Antibody side chains at the surface of ARHGAP6

The binder covered a patch of helices and loops, rich in lysine and arginine, on human Rho GTPase-activating protein 6 (ARHGAP6). Every structure and effect described here came from computational prediction, and none was measured.

Target sequence: LSLNPIYRQVPRLVDSCCQHLEKHGLQTVGIFRVGSSKKRVRQLREEFDRGIDVSLEEEHSVHDVAALLKEFLRDMPDPLLTRELYTAFINTLLLEPEEQLGTLQLLIYLLPPCNCDTLHRLLQFLSIVARHADDNISKDGQEVTGNKMTSLNLATIFGPNLLHKQKSSDKEFSVQSSARAEESTAIIAVVQKMIENYEALF

Starting antibody Fv: VH: EVQLVQSGAEVKKPGESLKISCKGSGYSFTNYWIGWVRQMPGKGLEWMGIIYPGDSYTRYSPSFQGQVTISADKSISTAYLQWSSLKASDTAMYYCARTPYTEYSSYWFDYWGQGTLVTVSS VL: QSVLTQPPSVSGAPGQRVTISCTGSSSNIGAGYDVHWYQQLPGTAPKLLIYGNSNRPSGVPDRFSGSKSGTSASLAITGLQSEDEADYYCQSYDSSLSAYVFGGGTKLTVL

Backbone model:
Amino acid sequence: LSLNPIYRQVPRLVDSCCQHLEKHGLQTVGIFRVGSSKKRVRQLREEFDRGIDVSLEEEHSVHDVAALLKEFLRDMPDPLLTRELYTAFINTLLLEPEEQLGTLQLLIYLLPPCNCDTLHRLLQFLSIVARHADDNISKDGQEVTGNKMTSLNLATIFGPNLLHKQKSSDKEFSVQSSARAEESTAIIAVVQKMIENYEALF
Amino acid sequence: EVQLVQSGAEVKKPGESLKISCKGSGYSFTNYWIGWVRQMPGKGLEWMGIIYPGDSYTRYSPSFQGQVTISADKSISTAYLQWSSLKASDTAMYYCARTPYTEYSSYWFDYWGQGTLVTVSS
Amino acid sequence: QSVLTQPPSVSGAPGQRVTISCTGSSSNIGAGYDVHWYQQLPGTAPKLLIYGNSNRPSGVPDRFSGSKSGTSASLAITGLQSEDEADYYCQSYDSSLSAYVFGGGTKLTVL
């Protein structure tokens, strides 16, 4: 682990994916929502798992890197926000709005240090993606197309991978019940609030 | 039982607006994509676009970008395809179809609506 | 014209085997994206026949099979029956267009 700032416990895969996407994917319309090559993603995952010094380069598809990040978070033995704190995170929505952020800060503090550092890196990245969602004007006066991925869109994608009571089955063919849909709504709302308020939480 | 039930056939004149619907039932509507597919008379299938009703994220085929509007009202489990000004060339069968959420690979349409025939003629 | 190229028609006698090809490029099938197949009986909506290159959904007979190699995919139908007379479409994703794409369709005639 790096000692600058170093003593942070962020998996190399997560940091590498975030860096690549910050450099190459911020203007990609629908990043995280375009299909990727399962074969290429599996190959990259195996390289990271074997500890190979993997360098994500310009030729690596942003969609493959996006899928790799999602897969890693989904496949963690315990979700990033932990099964232990699931109910506590969900219940922050029942608090008065002015109390919610402070309670989220406390819950984040209670995470294992590796989880906290990884969440920090992830939310920093997701907040940057959300800030590039809308069309914009560059310093050169040129119109820049936004990626169209709002904080709600990102929370919809990442929420179920970060906070759940039970591991989901193979997501390529899973079917969800109405009860799980309501559960997903609360999870999505919590993660959306984290993305939107990332600076206040760390 | 998963069902996608589309609104009935339409006969319209060029320049008129139109909004057709696709109501999903028997599954969690907000957790599946709904795509729209055009089939012109005697022709093949053309993907028009897709929406995720859970958060209203929408994508269009380049060929249909700016030509139609795709939307959904998740409170009544219904997706829509809308034209602001129809052309005679919009005469076609329009299907809605569901695709599962996945994190890999191209998506497949596992259930299809019955189709809505739109006829645009003067 | 279609990003995925299919023969316009194929035919076979009852009991025979036919194949329907679906030829793509390096931006779709060749980029590792899966191929799916749909059957459209006359006057009806399309129906999923094969997904993920070779998987059959419940209710599809095992005489239908799919495969993928390189930039192409193939649908095979064995034990051809009169009920198989339909249009067949392949489908994939194209990264250069950022779009789902269908083949032009193949009309299967049972002689």

Residues are numbered sequentially along each chain. Binder residues are marked VH or VL, and unmarked residues belong to the target. Each round was compared with the baseline, the best design up to that point.

Round 1 combined VH T102->D, VH W108->Y and VL S95->D, at positions with no steady hold on the target. Compared with the starting design, these mutations produced a prediction of probably looser binding, and were dropped. VL D95 formed a salt bridge with R40, but neither new VH residue engaged, and VH E103 lost its hydrogen bond to N161, which may have outweighed the gain.

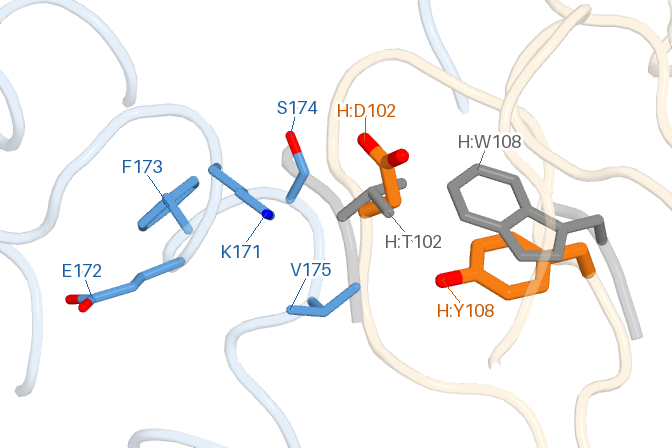
VH T102->D and VH W108->Y near target K171 to V175, with old side chains gray, new ones orange and target residues blue. These views use one predicted model apiece and draw its polar contacts as dashes; the discussion ignores those that don't recur across predictions.

Round 2 made VH N31->D, where the asparagine had grazed A181. The prediction flagged an affinity loss, and the baseline stood. The aspartate lay against Q176 in a shifted pose. Despite new contacts with F173 and F32, VH E103 left N161 and VH Y104 stopped packing against E71, suggesting that the cost fell elsewhere in the interface.

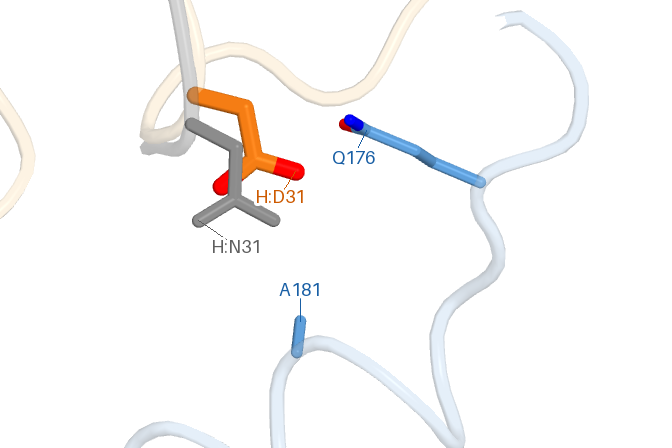
VH N31->D with target Q176 and A181.

Round 3 paired VH E103->L with VH S105->E. The glutamate had bonded to R74 and N161, while the serine had only brushed G35 and S36. Should both be adopted, the target was expected to be held more tightly, and they entered the baseline. VH L103 rested against K70, E71 and R74, its backbone bonding to K70. VH E105 reached R33 and V34 and formed a salt bridge with K70, a plausible source of the gain, although neither mutation was tested alone.

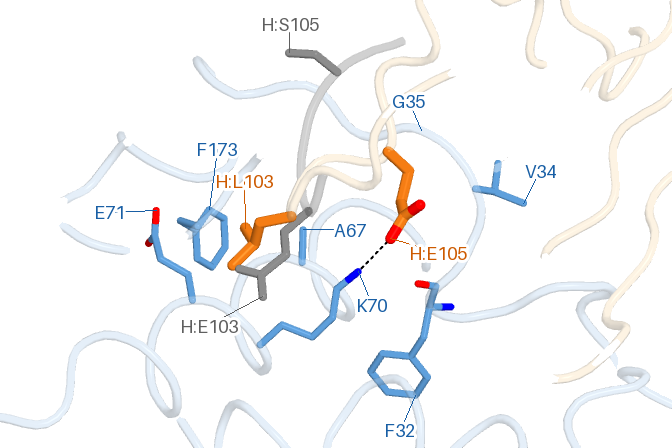
VH E103->L and VH S105->E with target V34, K70 and E71.

Round 4 introduced VH L103->D and VH Y104->Q. The leucine had covered K70, E71 and R74, and the tyrosine had lain against K38 and V41 while bonding to S36 and E71. With these mutations, predicted affinity fell sharply, and they were discarded. No reliable pose emerged, so the loss of two large packing side chains was only a possible cause.

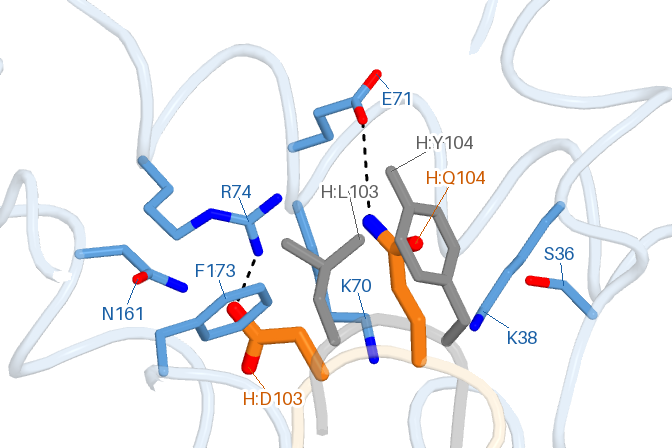
VH L103->D and VH Y104->Q with target K38, K70, E71 and R74.

Round 5 made VH T102->D, VH L103->E and VH E105->D. The threonine had been unengaged, the leucine had met K70, E71 and R74, and the glutamate had paired with K70. The combination gave tighter modelled binding and became the baseline. VH E103 regained the salt bridge with R74, VH D105 kept the one with K70, and VH D102 made no lasting contact. Pairing both basic residues at once may have helped.

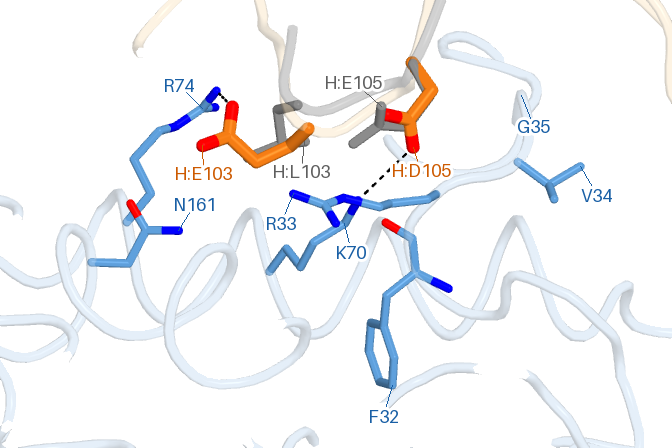
VH L103->E and VH E105->D with target R33, V34, K70 and R74.

Round 6 tried VH S106->Y, VL A31->E and VL S95->D. Only the alanine had held the target, through a backbone hydrogen bond to R40. A large predicted affinity loss was flagged, and none was kept. Both new acids paired with R40, while the tyrosine found no partner. The pose moved, however, removing bonds from VH R59 to R33 and from VH Y104 to S36. Reaching R40 may have disturbed the grip on that loop.

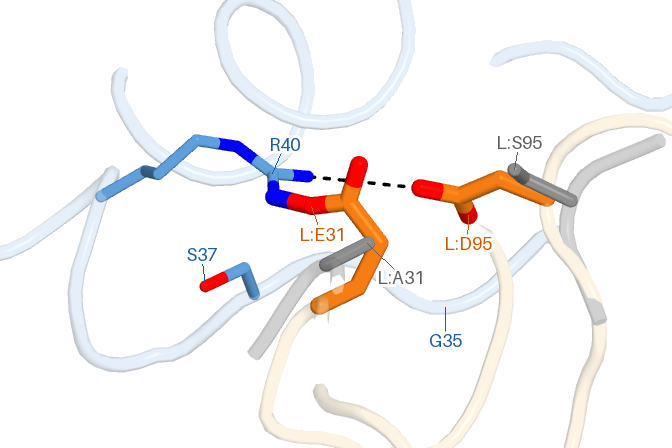
VL A31->E and VL S95->D with target G35, S37 and R40.

Round 7 joined VH N31->Y to VL A31->E, replacing residues that had skimmed S184 and bonded to R40, respectively. Had they been adopted, the target was expected to be held far more weakly. The tyrosine settled against A181 and S184, and the glutamate paired with R40. In the altered pose, VH E103 lost its backbone bond to K70 and its packing against R74, apparently a poor exchange of central contacts for peripheral ones.

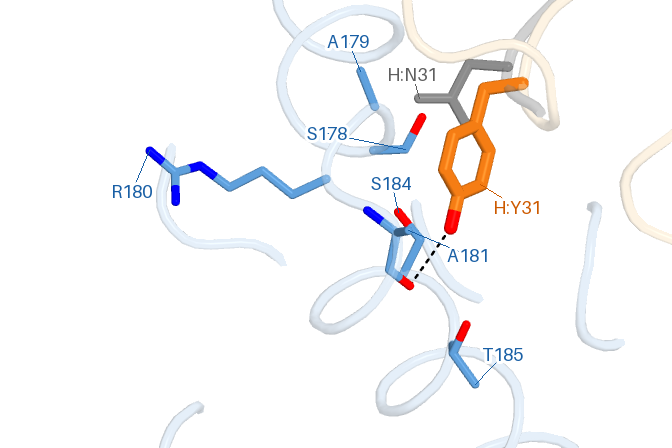
VH N31->Y with target R180, A181 and S184.

Round 8 combined VH D105->S with VL S95->D. The aspartate had contacted R33, V34 and K70, whereas the VL serine had been free. In this event, computed affinity decreased greatly, and the baseline remained. VH S105 merely grazed S36, VL D95 found no steady partner, and VH R59 released the R33 backbone. Losing the K70 salt bridge may have contributed.

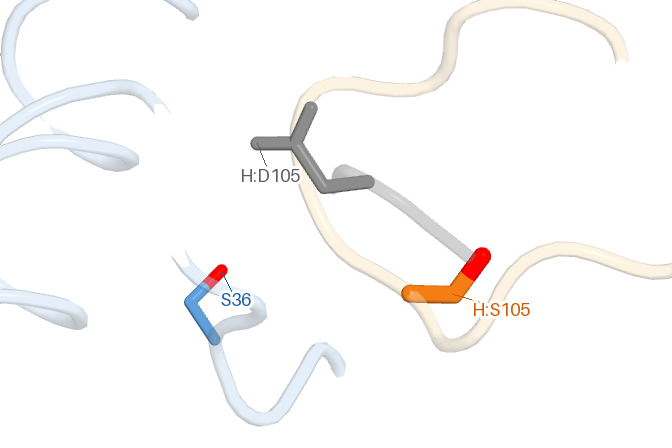
VH D105->S near target S36, with the old binder laid onto the new pose.

Round 9 paired VH Y104->W with VH D105->S, replacing the tyrosine bonded to E71 and the acid paired with K70. Against the baseline, this produced looser predicted binding and was set aside. The tryptophan still packed against K38 and V41 but made no hydrogen bond to E71, and the serine met only V34. The pose shifted, and either missing polar contact could have mattered.

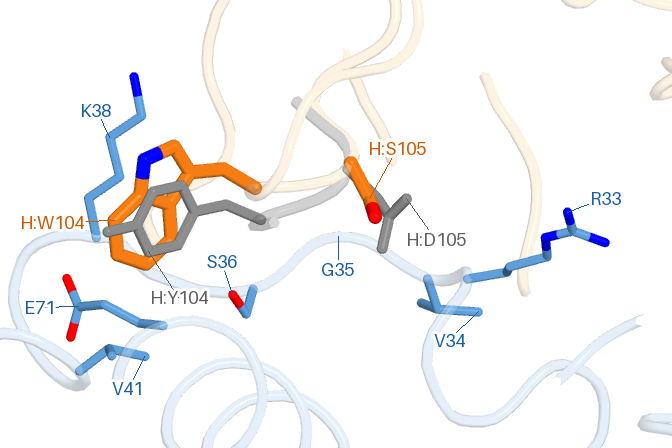
VH Y104->W and VH D105->S with target V34, K38, V41 and E71.

Round 10 made VH D105->S and VH S106->G, removing the same acid and an unengaged serine. The prediction flagged little change in affinity, so the baseline was retained. Neither new residue held the target, but in a shifted pose VH D55, VH R59 and VH Y101 gained contacts with T156, V29 and R33, respectively. Glycine's flexibility may have allowed this compensation, suggesting that the K70 salt bridge was not indispensable.

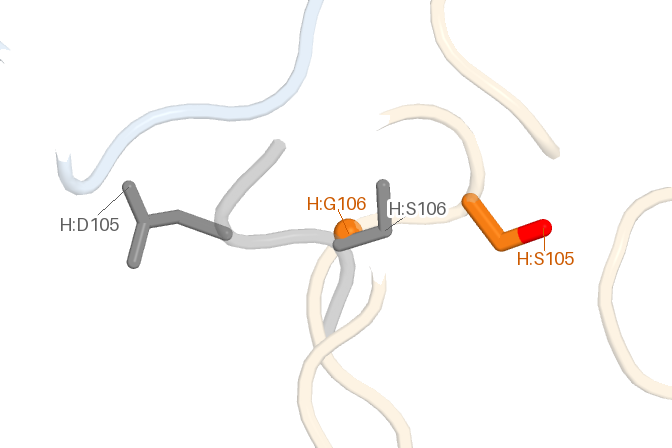
VH D105->S and VH S106->G, with the old binder laid onto the new pose and no target residue near enough to draw.

Round 11 combined VH P100->S, VH Y101->W, VH D105->E and VL S95->D. The proline and serine had been unengaged, the tyrosine had brushed K70 and I157, and the aspartate had paired with K70. With all four adopted, the target was expected to be held more tightly, and they were carried forward. VH S100 bonded to S178, VH W101 lay along S177, S178 and A181, and VH E105 kept its salt bridge while reaching F32. VL D95 stayed free. The broader VH footprint offered a likely explanation.

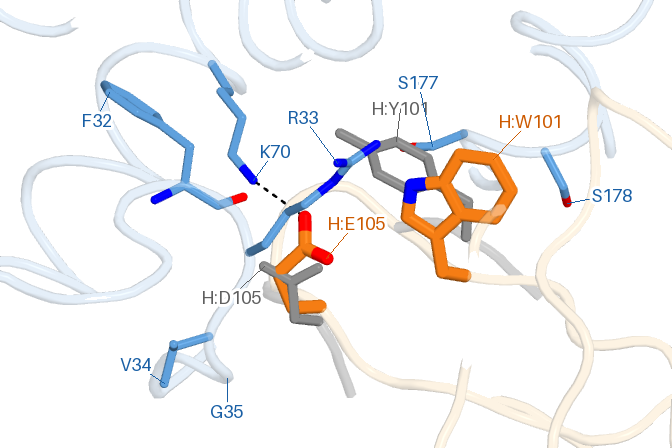
VH D105->E and VH Y101->W with target F32, K70, S177 and S178.

Round 12 tried VH S28->H, VL Y33->F and VL Y51->S. These residues had, respectively, grazed E182, covered G35 to S37, and bonded to Q176. Predicted affinity stayed roughly put, as did the baseline. The histidine engaged S178 and A181, the phenylalanine preserved the ring's packing, and the serine lost Q176. Gains and losses perhaps cancelled.

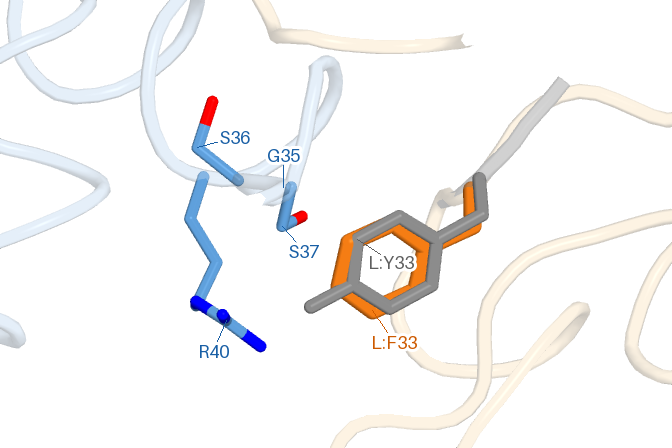
VL Y33->F with target G35, S36, S37 and R40.

Round 13 made VH W101->Y and VH E103->I. The tryptophan had covered S177, S178 and A181, and the glutamate had met K70 and R74 while bonding to N161 and S177. The pair produced tighter computed binding and became the baseline. The tyrosine made no steady contact, while the isoleucine retained K70 and R74, plausibly suiting their aliphatic stems. Elsewhere, VH D102 formed a salt bridge with K38 and VL D34 packed against that lysine, which may explain the gain.

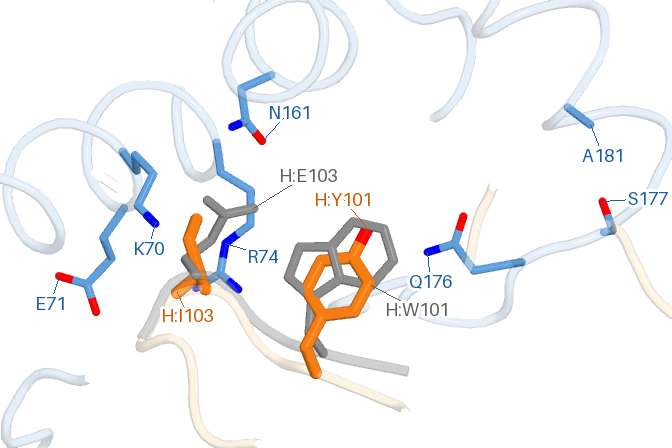
VH E103->I and VH W101->Y with target K70, R74, S177 and A181.

Round 14 paired VH I103->H, beside K70 and R74, with VL Y33->L, beside S36 and S37. The prediction flagged a large affinity loss, and both were dropped. The histidine bonded to R74 and lay against E71 and F173, and the leucine met G35 and S36. The pose changed, breaking bonds from VH R59 to R33 and from VL A31 to S37. Either altered shape could have been responsible.

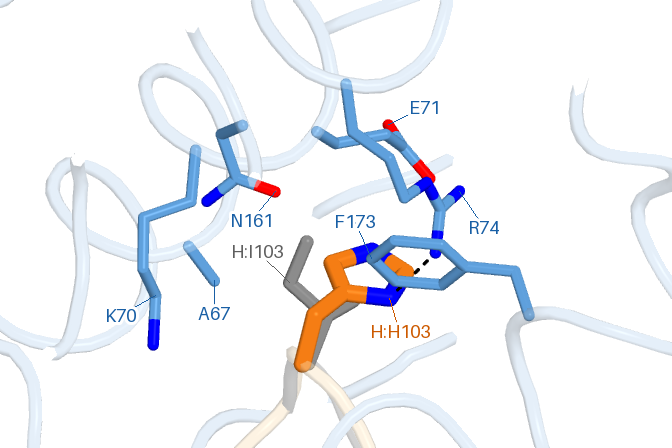
VH I103->H with target K70, E71, R74 and F173.

Round 15 combined VH N31->D with VH I103->E. The asparagine had skimmed R180, A181 and S184, and the isoleucine had rested against K70 and R74. Were these adopted, the target was expected to be held more weakly, so the baseline stood. The aspartate only brushed S177 and A181, and the glutamate traded K70 packing for an R74 salt bridge. Since VH N31->D had been unfavorable alone in round 2, the glutamate was not necessarily at fault.

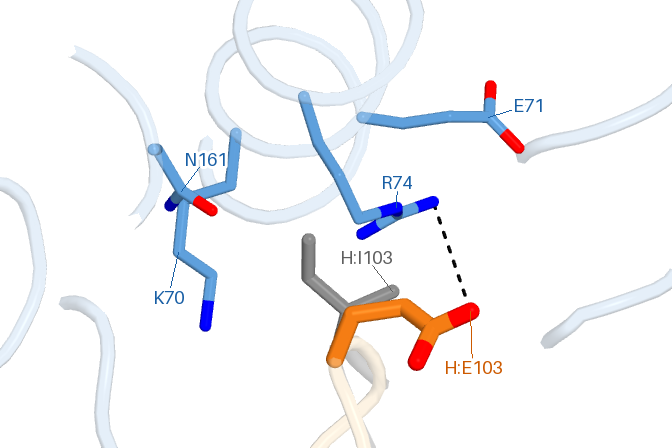
VH I103->E with target K70, E71, R74 and N161.

The best design came from round 13. It carried VH P100->S, VH T102->D, VH E103->I, VH S105->E and VL S95->D, and was predicted to bind far more tightly than the start, with a confidently modelled interface.

Final sequence: VH: EVQLVQSGAEVKKPGESLKISCKGSGYSFTNYWIGWVRQMPGKGLEWMGIIYPGDSYTRYSPSFQGQVTISADKSISTAYLQWSSLKASDTAMYYCARTSYDIYESYWFDYWGQGTLVTVSS VL: QSVLTQPPSVSGAPGQRVTISCTGSSSNIGAGYDVHWYQQLPGTAPKLLIYGNSNRPSGVPDRFSGSKSGTSASLAITGLQSEDEADYYCQSYDDSLSAYVFGGGTKLTVL

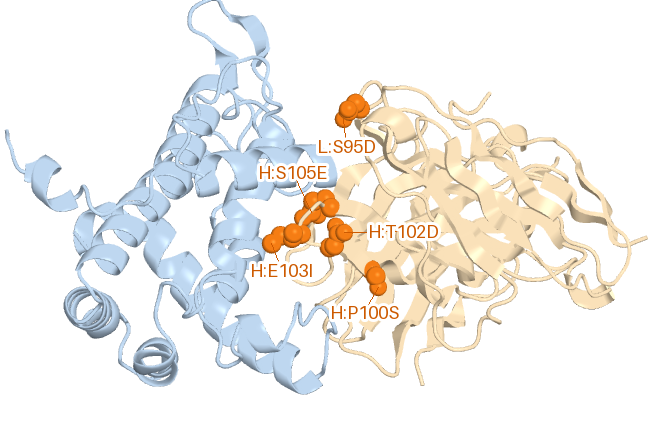
The final complex, with the target pale blue, the binder pale orange and side chains that differ from the start as orange spheres.

Overall, the predictions favored a binder that enclosed R33 with the aromatic VH W33 and VH Y57 and the acidic VH D55, while VH R59 and VH Y107 bonded to its backbone. They favored an acid at VH 105 facing K70, acids at VH 102 and VL 34 facing K38, and tyrosine at VH 104 to pack against K38 and V41 and bond to E71. At VH 103, isoleucine, leucine and glutamate all appeared in improved designs, suggesting that packing along K70 and R74 mattered more than charge. An aromatic ring at VL 33 appeared to suit S36 and S37.

The predictions disfavored designs with aspartate or tyrosine at VH 31, aspartate or histidine at VH 103, a replacement for VH Y104, or new salt bridges to R40. Serine at VH 105 matched the acid only alongside glycine at VH 106. Most of these preferences were inferred from combined mutations, but together they suggested that negative charge suited this basic surface where it could pair without displacing the binder.